# Reshaping a nanobody against an ANTAR domain-containing protein

Our target was an ANTAR domain-containing protein from an Actinomycetota bacterium.

Target sequence: MKSTHDDPTLPEDHDEIKREELEALEREVDGLKTALGTRTLIGKAIGLIIEREGVNETEAFEMLKTMSQHTNVRLRDVAARLAQEAQPAGKQEPEAPPP

Starting nanobody: QVQLQESGGGLVQAGDSLRLSCAASGRPFIYAPMGWFRQAPGKEREFVAGIHYSGRNTHYADFVKGRFTISRDNVKNTVYLQMNSLKPEDTAVYYCAAQQIPLGLGKEENYDYWGQGTQVTVSS

The two are predicted to dock like this:
């Protein structure tokens, strides 16, 4: 139903703009969640490397980067494979990540 | 290509010792865990021992504990398996293997590169 209050914007048009703004914000939130997830995976991988190899955090990060460069696998994907090894007991055996 | 070459196999008597070597060549292994597996005739290949890059972390199959020792020399890109107190049950082809990405040592599916194997035969 159109409004007659000298405002050409209809209630439906206002709701459409608000919905588009929500969708744009959702995309931004999803991007931030992806970035946070990647950082979390990298942090887990660094911790595993420190524990297994007895190196410091800087060395572990360099090892992770070097693995990525030499395997031609994205850093996040190397980290994800390493992080799967730390999953709690009782989970179904994880599938191997792609190289 | 990465290539793995085992050596040191042979025929020995029960109670003897034997040292296997595995040399890696081709593109350098960067931080690769290494492992030994074995396959006796008519049996499935089984994990023997594994070692992470630093040499600090190792894992052994239950049947091996106390008799075999895995070690590595990262300057030579070589991994070793010292096998003591050998038994006829240890007769098998021994395979060297390497992981492209450092994962768990005891899972065969984590190893991406494999050598051709070296025969170890232990007679009574």

The site was mostly helical. On the target, I49, M63, M67, V78 and L82 offered hydrophobic surface, E51, E53, E62 and E85 carried negative charge, and R52 and R81 carried positive charge. Polar T66, H70 and T71 and the loop residues G54, V55 and P94 to P97 completed it.

We should keep in mind that all the structures and binding effects here were predicted by computation, and none was measured. Residues are numbered sequentially along each chain, without an antibody numbering scheme. Each candidate made replacements in the binder's loops, the CDRs, and was compared with the parent, the best design up to that point. The first parent was the starting nanobody, which could not be placed reliably on the target.

## 1. H52R and P102V

H52R in CDR2 and P102V in CDR3 left predicted affinity about where it was. Arginine brought a long, positive side chain, and valine freed the backbone from proline's ring. The binder still had no dependable placement, and neither replacement was kept.

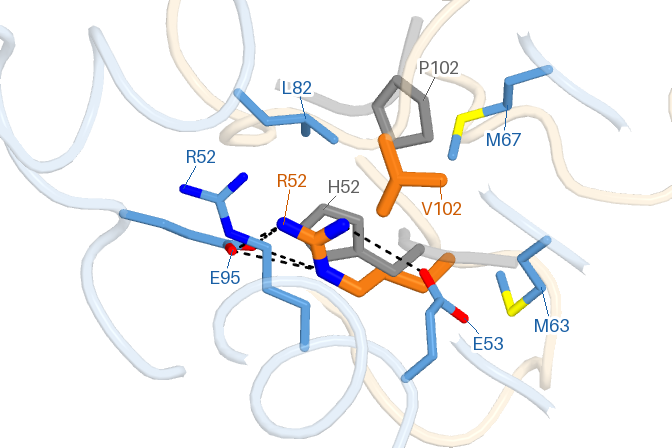
Binder replacements H52R and P102V, with old side chains in gray, new ones in orange, and target R52, E53, M63 and M67 in blue. In every panel, a dashed line is a polar contact in that particular model; only those that persist from model to model count as bonds in the text.

## 2. H52K and G104S

With H52K and G104S, the candidate came out behind in the prediction and was dropped. Lysine put a flexible positive charge in CDR2, while serine restricted the backbone at a former CDR3 glycine. With no trustworthy pose, we had no contacts to explain the loss.

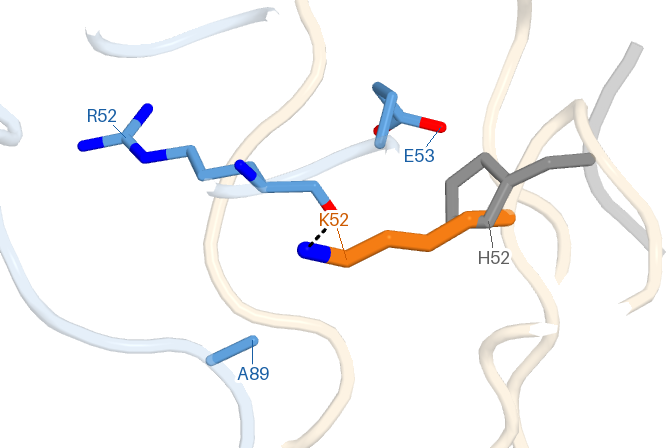
Binder replacement H52K with target R52, E53 and A89.

## 3. Y53R and L103T

Y53R and L103T were predicted to diminish binding, so the parent stayed. An aromatic ring gave way to a charge, and leucine to a smaller, polar residue. Losing hydrophobic surface may have hurt, but the placement was too uncertain to tell.

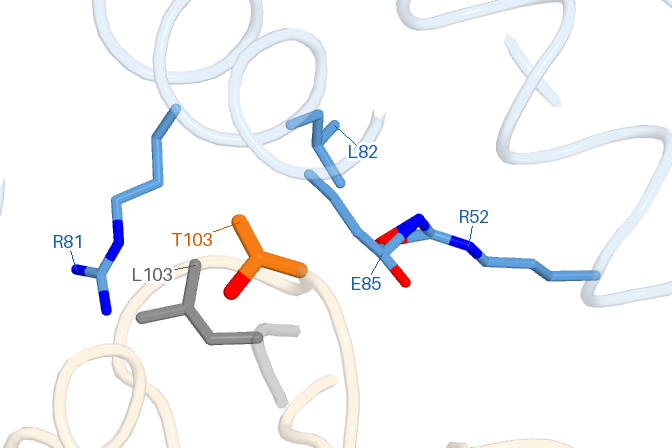
Binder replacement L103T with target R52, R81, L82 and E85.

## 4. Y53I, N57E, G104N and K107V

Together, Y53I, N57E, G104N and K107V came out roughly level with the parent in the prediction. Adding glutamate and removing lysine shifted the binder's charge in the negative direction, yet no clear binding mode emerged. The set was not carried forward.

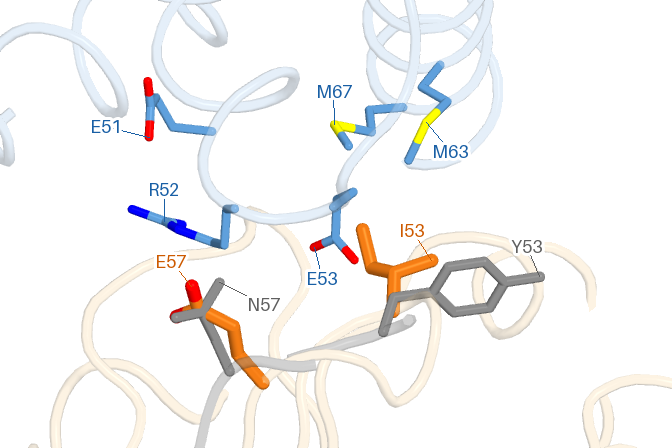
Binder replacements Y53I and N57E with target E51, R52 and E53.

## 5. Y53K, I101Y, L103H and N110H

Predicted affinity fell with Y53K, I101Y, L103H and N110H, and the candidate was discarded. CDR2 gained a charge, and CDR3 traded aliphatic side chains and an amide for rings with polar groups. The pose remained unresolved, leaving the cause open.

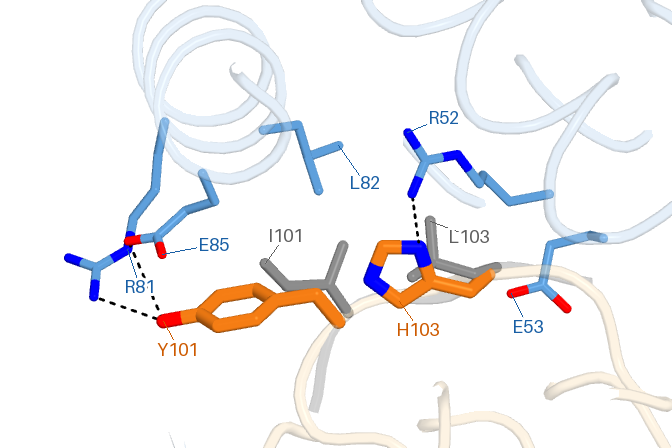
Binder replacements I101Y and L103H, with the old binder laid onto the new pose, beside target R81, L82 and E85.

## 6. Y53V, S54D, I101V and P102I

The candidate carrying Y53V, S54D, I101V and P102I was expected to be a weaker binder, and was set aside. It put branched hydrophobic residues in CDR2 and CDR3 and an acid at binder position 54. That acid might have been unwelcome at a glutamate-rich site, though no reliable contacts supported the idea.

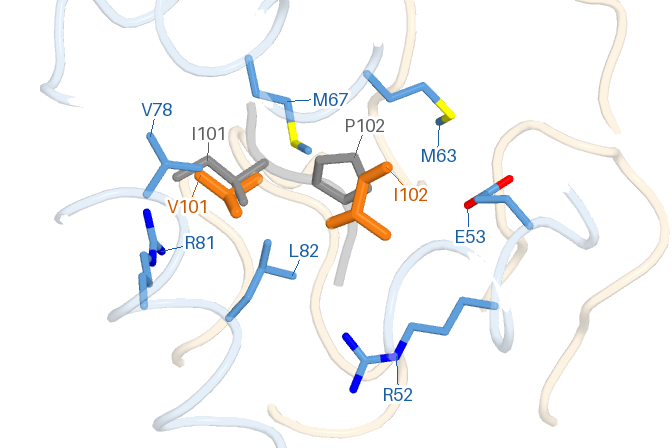
Binder replacements P102I and I101V with target M63, M67, V78 and L82.

## 7. P28I, Y31P, Y53F and L103I

P28I, Y31P, Y53F and L103I came out behind in the prediction, leaving the starting nanobody as parent. Relocating a proline could have reshaped CDR1, whereas the other replacements only removed a hydroxyl and moved a branch point. Without a credible pose, their effects could not be traced.

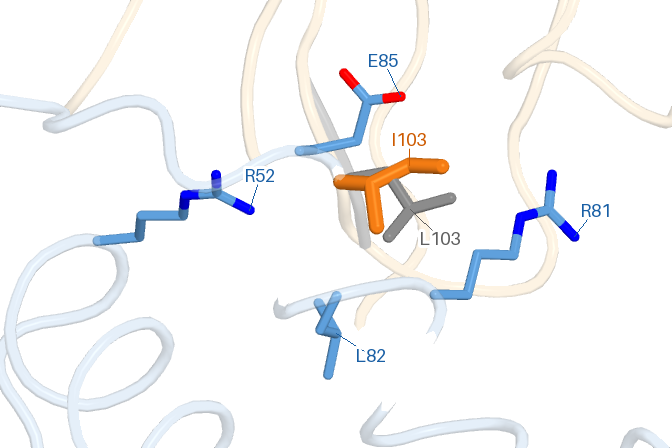
Binder replacement L103I, with the old binder laid onto the new pose, beside target R52, R81, L82 and E85.

## 8. H52Y and P102H

With H52Y and P102H, predicted affinity rose sharply, and this candidate became the parent. Now we had a defined pose. Binder Y52 hydrogen-bonded to target R52 and lay against target R52 and E53. Binder H102 nestled among target I49, R52, E53 and M67, with hydrogen bonds from its backbone to R52 and from its side chain to E53.

Each new side chain combined a flat ring with a polar group, plausibly suiting a patch where charges bordered hydrophobic surface. Arginine and valine at the same positions had not helped. Because the replacements arrived together, the credit belonged to the pair.

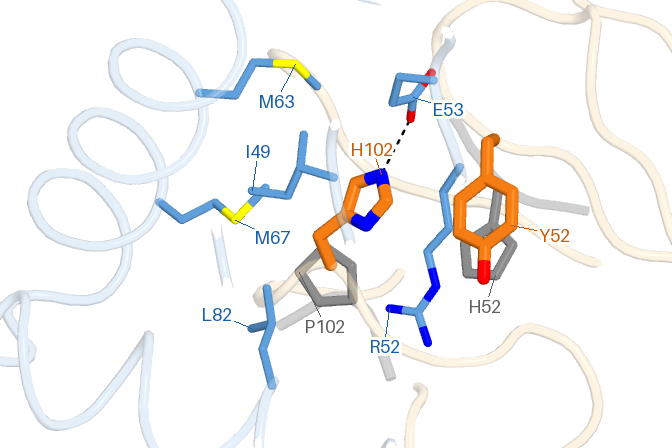
Binder replacements P102H and H52Y with target I49, R52, E53 and M67.

## 9. I30D and S54N

The modelled interface improved with I30D and S54N, and both were carried forward. In CDR1, D30 touched target H70, as isoleucine had. Binder position 54 kept its backbone hydrogen bond to target E53, but where serine had bonded to that glutamate's side chain, asparagine bonded to its backbone and also rested against the residue. A snugger fit around E53 may have helped, as may placing a polar residue beside H70.

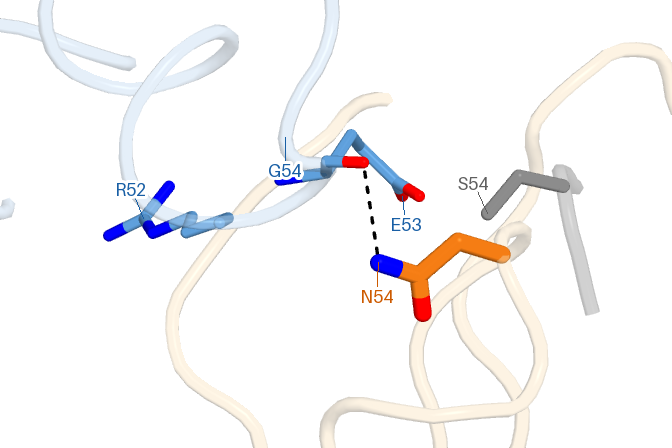
Binder replacement S54N with target R52, E53 and G54.

## 10. Y31I and H102F

Y31I and H102F were predicted to diminish binding greatly, and were rejected. Binder I31 still reached target T66 but lost tyrosine's contact with M63. Binder F102 kept the backbone bond to target R52 and touched I49, E53, M63 and M67, while binder R27 picked up target H70.

Phenylalanine, however, could not make histidine's hydrogen bond to target E53. Covering a carboxylate without offering it a partner is often costly, although losing the ring at binder position 31 may also have mattered.

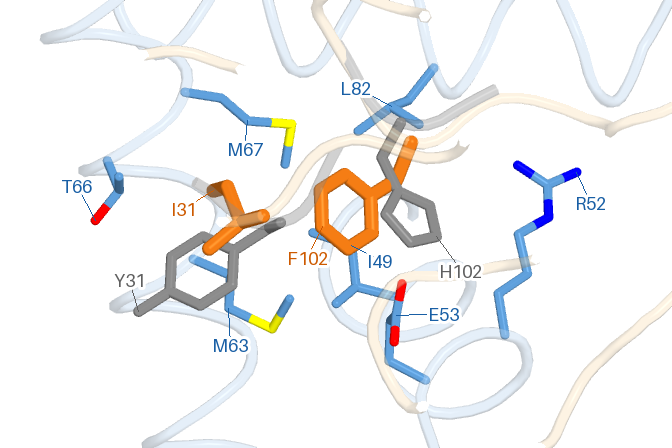
Binder replacements H102F and Y31I with target E53, M63, T66 and M67.

## 11. Y52R and H102P

Predicted affinity fell steeply with Y52R and H102P, so the parent stood. The binder lost its defined pose, along with the rings that had hydrogen-bonded to target R52 and E53. The new arginine may have been repelled by target R52, and proline had neither a polar side chain nor a backbone NH to offer.

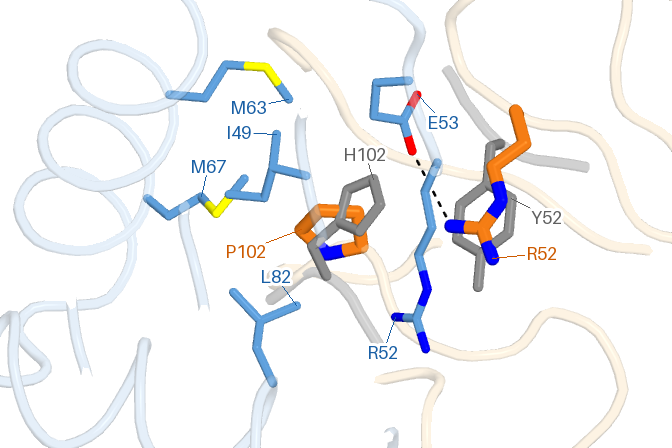
Binder replacements H102P and Y52R with target I49, R52, E53 and M67.

## 12. Y52T and I101L

Y52T with I101L came out far behind in the prediction and was not kept. In the parent, binder Y52 had engaged target R52, and binder I101 had leaned on target V78, R81 and L82. The candidate could no longer be placed with confidence. Since leucine preserved size and hydrophobicity, the shortening of tyrosine to threonine was the likelier cause, though it was not tested alone.

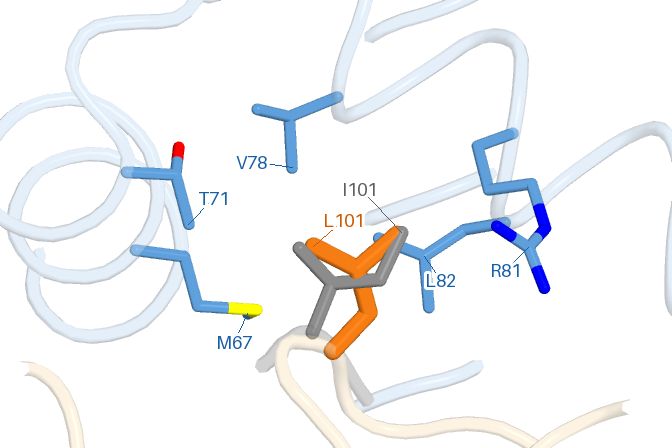
Binder replacement I101L with target M67, V78, R81 and L82.

## 13. Y52E and G106L

The modelled interface deteriorated severely with Y52E and G106L, and both were dropped. We might have expected glutamate to pair with target R52, but no reliable pose survived, suggesting that charge could not stand in for tyrosine's ring. Binder G106 had made no consistent target contact, yet leucine there could also have distorted CDR3.

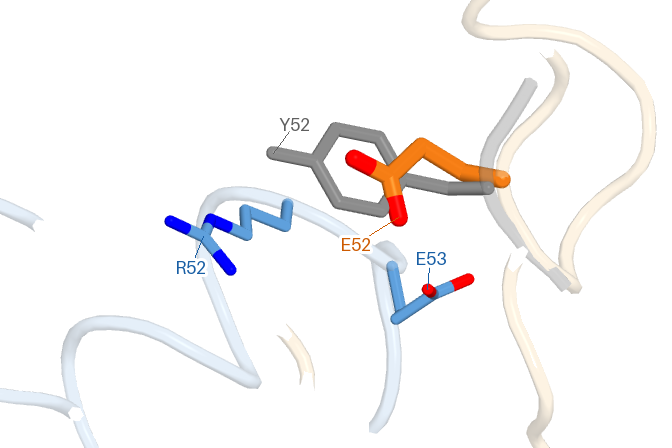
Binder replacement Y52E with target R52 and E53.

## 14. Y53W and I101V

Y53W and I101V made little difference to predicted affinity, and the parent was retained. Binder position 53 bonded to target E53 through its backbone, which either aromatic residue could supply. The smaller V101 still met target V78, R81 and L82. Elsewhere, binder H102 reached target I49 and binder D112 formed a salt bridge with target R81, so added contacts did not guarantee a predicted gain.

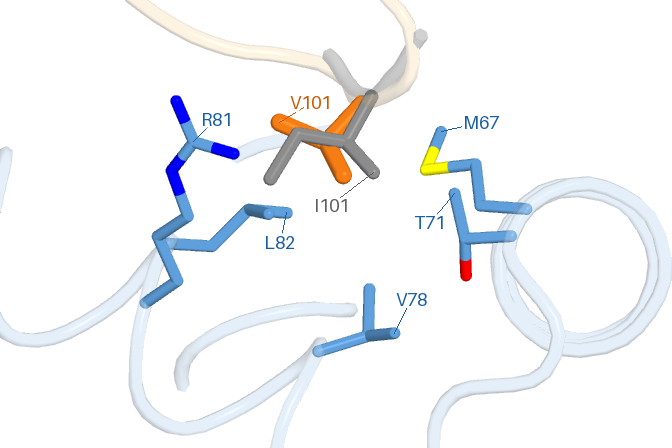
Binder replacement I101V with target V78, R81 and L82.

## 15. Y53W, N54T, I101L and G104I

The candidate with Y53W, N54T, I101L and G104I was expected to be a stronger binder, and it became the parent. Binder W53 preserved the backbone bond to target E53. Binder T54 kept asparagine's interactions with that glutamate and added a hydrogen bond to its side chain, a natural role for a hydroxyl.

In CDR3, L101 left target R81 and L82 for hydrophobic M67 while holding on to V78. Binder I104 exchanged glycine's backbone bond to target E85 for packing against it. Binder R56, N57 and H102 gained contacts with target G54, the E51 backbone and I49, respectively, although binder Y52 lost its hydrogen bond to target R52. A closer CDR2 fit was a plausible explanation, but no single replacement was isolated.

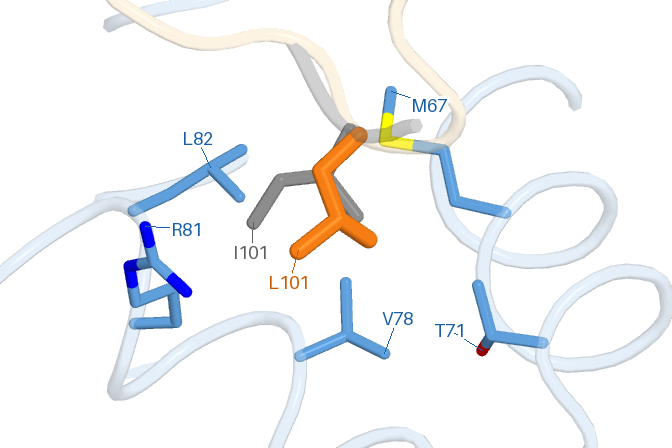
Binder replacement I101L with target M67, V78, R81 and L82.

## 16. T54I and L103K

With T54I and L103K, predicted affinity fell a long way, and neither was kept. Binder I54 touched target E53 and V55 and retained its backbone bond, but lacked the hydroxyl for threonine's other bonds to E53. Nearby, binder R56 stopped lying against target G54, and binder N57 lost its bond to the target's E51 backbone.

Binder K103 stayed beside target E85 without forming a salt bridge, and gave up leucine's contacts with target R81 and L82. Either the lost hydroxyl or the lost hydrophobic fit could have accounted for the drop.

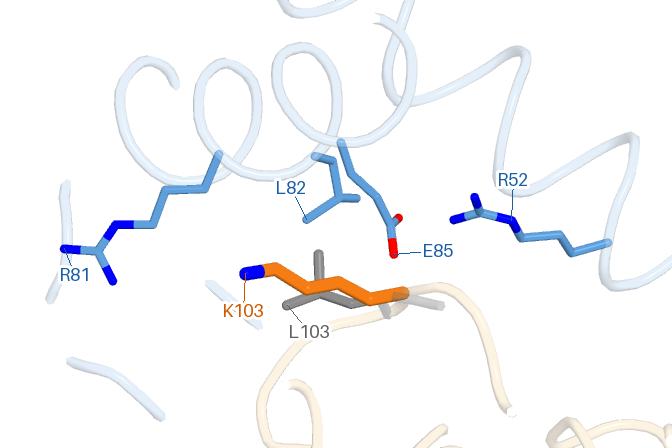
Binder replacement L103K with target R81, L82 and E85.

## 17. T54S and N110H

T54S and N110H were predicted to diminish binding markedly, so the parent remained. Without threonine's methyl group, binder S54 kept only the bonds to target E53 that involved a backbone. Binder H110 merely touched target E85, where asparagine had hydrogen-bonded to R81 and E85.

The binder also moved. Its H102 lost target I49 and the backbone bond to R52 while engaging E85, its L101 reached target T71, and its N57 released target E51. Serine had been compatible with the pose in candidate 8, which cast some suspicion on N110H without settling the matter.

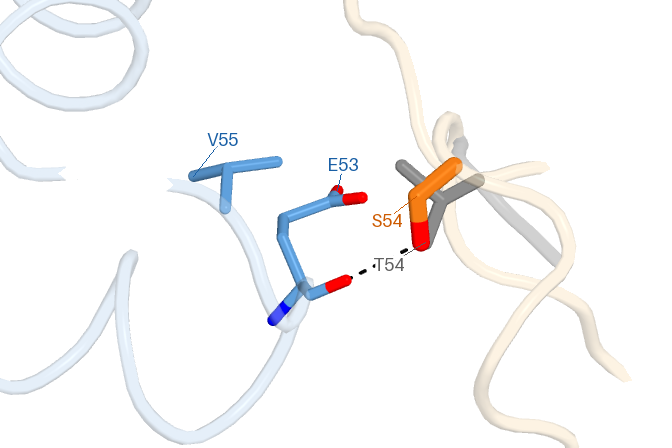
Binder replacement T54S with target E53 and V55.

## 18. I104Y and N110Y

The modelled interface deteriorated with I104Y and N110Y, and the pair was discarded. Binder Y104 contacted target Q92 instead of E85, while binder Y110 rested on E85 without asparagine's hydrogen bonds.

Again the pose shifted. Binder H102 bonded to target E85 and lost I49 and its backbone bond to R52. Binder R56 no longer lay against target G54, while binder D30 and L101 met target H70 and T71, respectively. Similar movement with different rings at position 110 suggested that the compact amide had helped hold the binder in register.

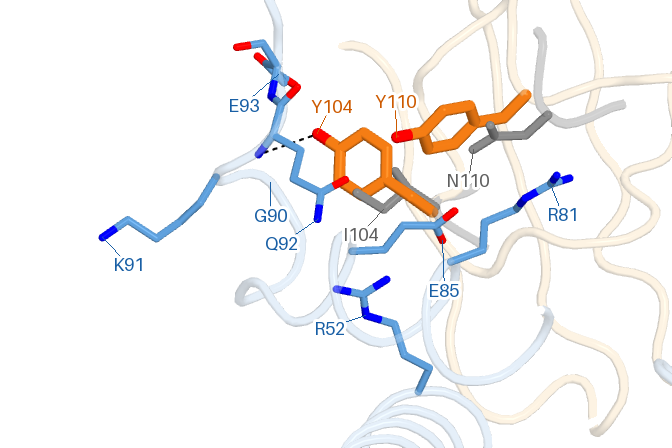
Binder replacements I104Y and N110Y with target R81, E85 and Q92.

## 19. R27G and R56F

Predicted affinity held about steady with R27G and R56F, and the parent was kept. Binder R27 had only grazed target H70, so glycine probably sacrificed little. Binder F56 lost arginine's hydrogen bond to the backbone of target G54 but lay across both E53 and G54, perhaps an even exchange.

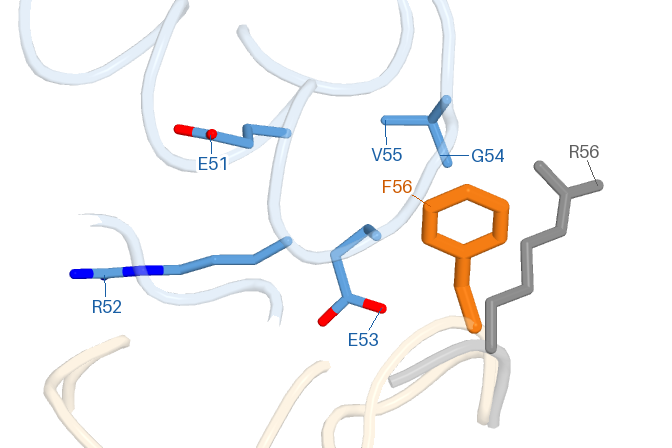
Binder replacement R56F with target E53, G54 and V55.

## What the target favored

The best design overall was candidate 15, which came out far ahead of the starting nanobody in the prediction. It carried I30D, H52Y, Y53W, S54T, I101L, P102H and G104I, and its interface was modelled with moderate confidence.

Final nanobody: QVQLQESGGGLVQAGDSLRLSCAASGRPFDYAPMGWFRQAPGKEREFVAGIYWTGRNTHYADFVKGRFTISRDNVKNTVYLQMNSLKPEDTAVYYCAAQQLHLILGKEENYDYWGQGTQVTVSS

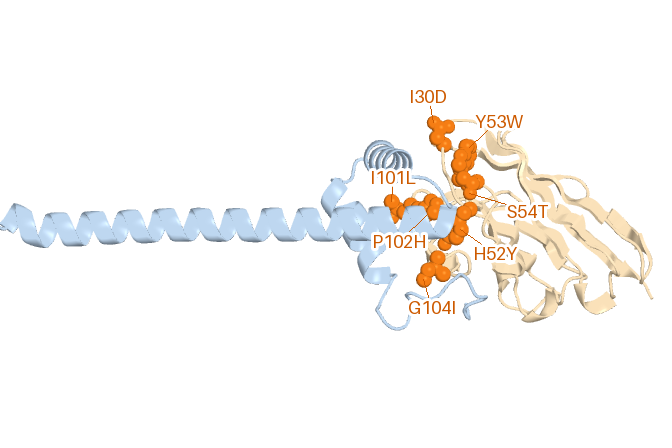
The whole final complex, with the target in pale blue, the binder in pale orange and side chains that differ from the start as orange spheres.

So what did this target want from a binder? Above all, the predictions favored polar rings around target R52 and E53, namely tyrosine at binder position 52 and histidine at 102. The tyrosine's packing seemed more important than its hydrogen bond, which the best design lacked. At binder position 54, they favored a small polar residue able to both bond to and nestle against target E53, as threonine did. Position 53 worked through its backbone and accepted tyrosine or tryptophan.

Across target M67, V78 and L82, the predictions favored aliphatic side chains, with leucine at binder position 103 and leucine, isoleucine or valine at 101. They also favored keeping binder N110 to bridge target R81 and E85, and binder Y31 to cover target M63 and T66. Binder positions 27 and 56 appeared more forgiving.

Since replacements always came in groups, these preferences remained inferences. With that caution, the predictions argued against removing the ring at binder position 31 or 52, putting purely hydrophobic side chains at 54 or 102, placing a charge at 103, or crowding 110 with a ring.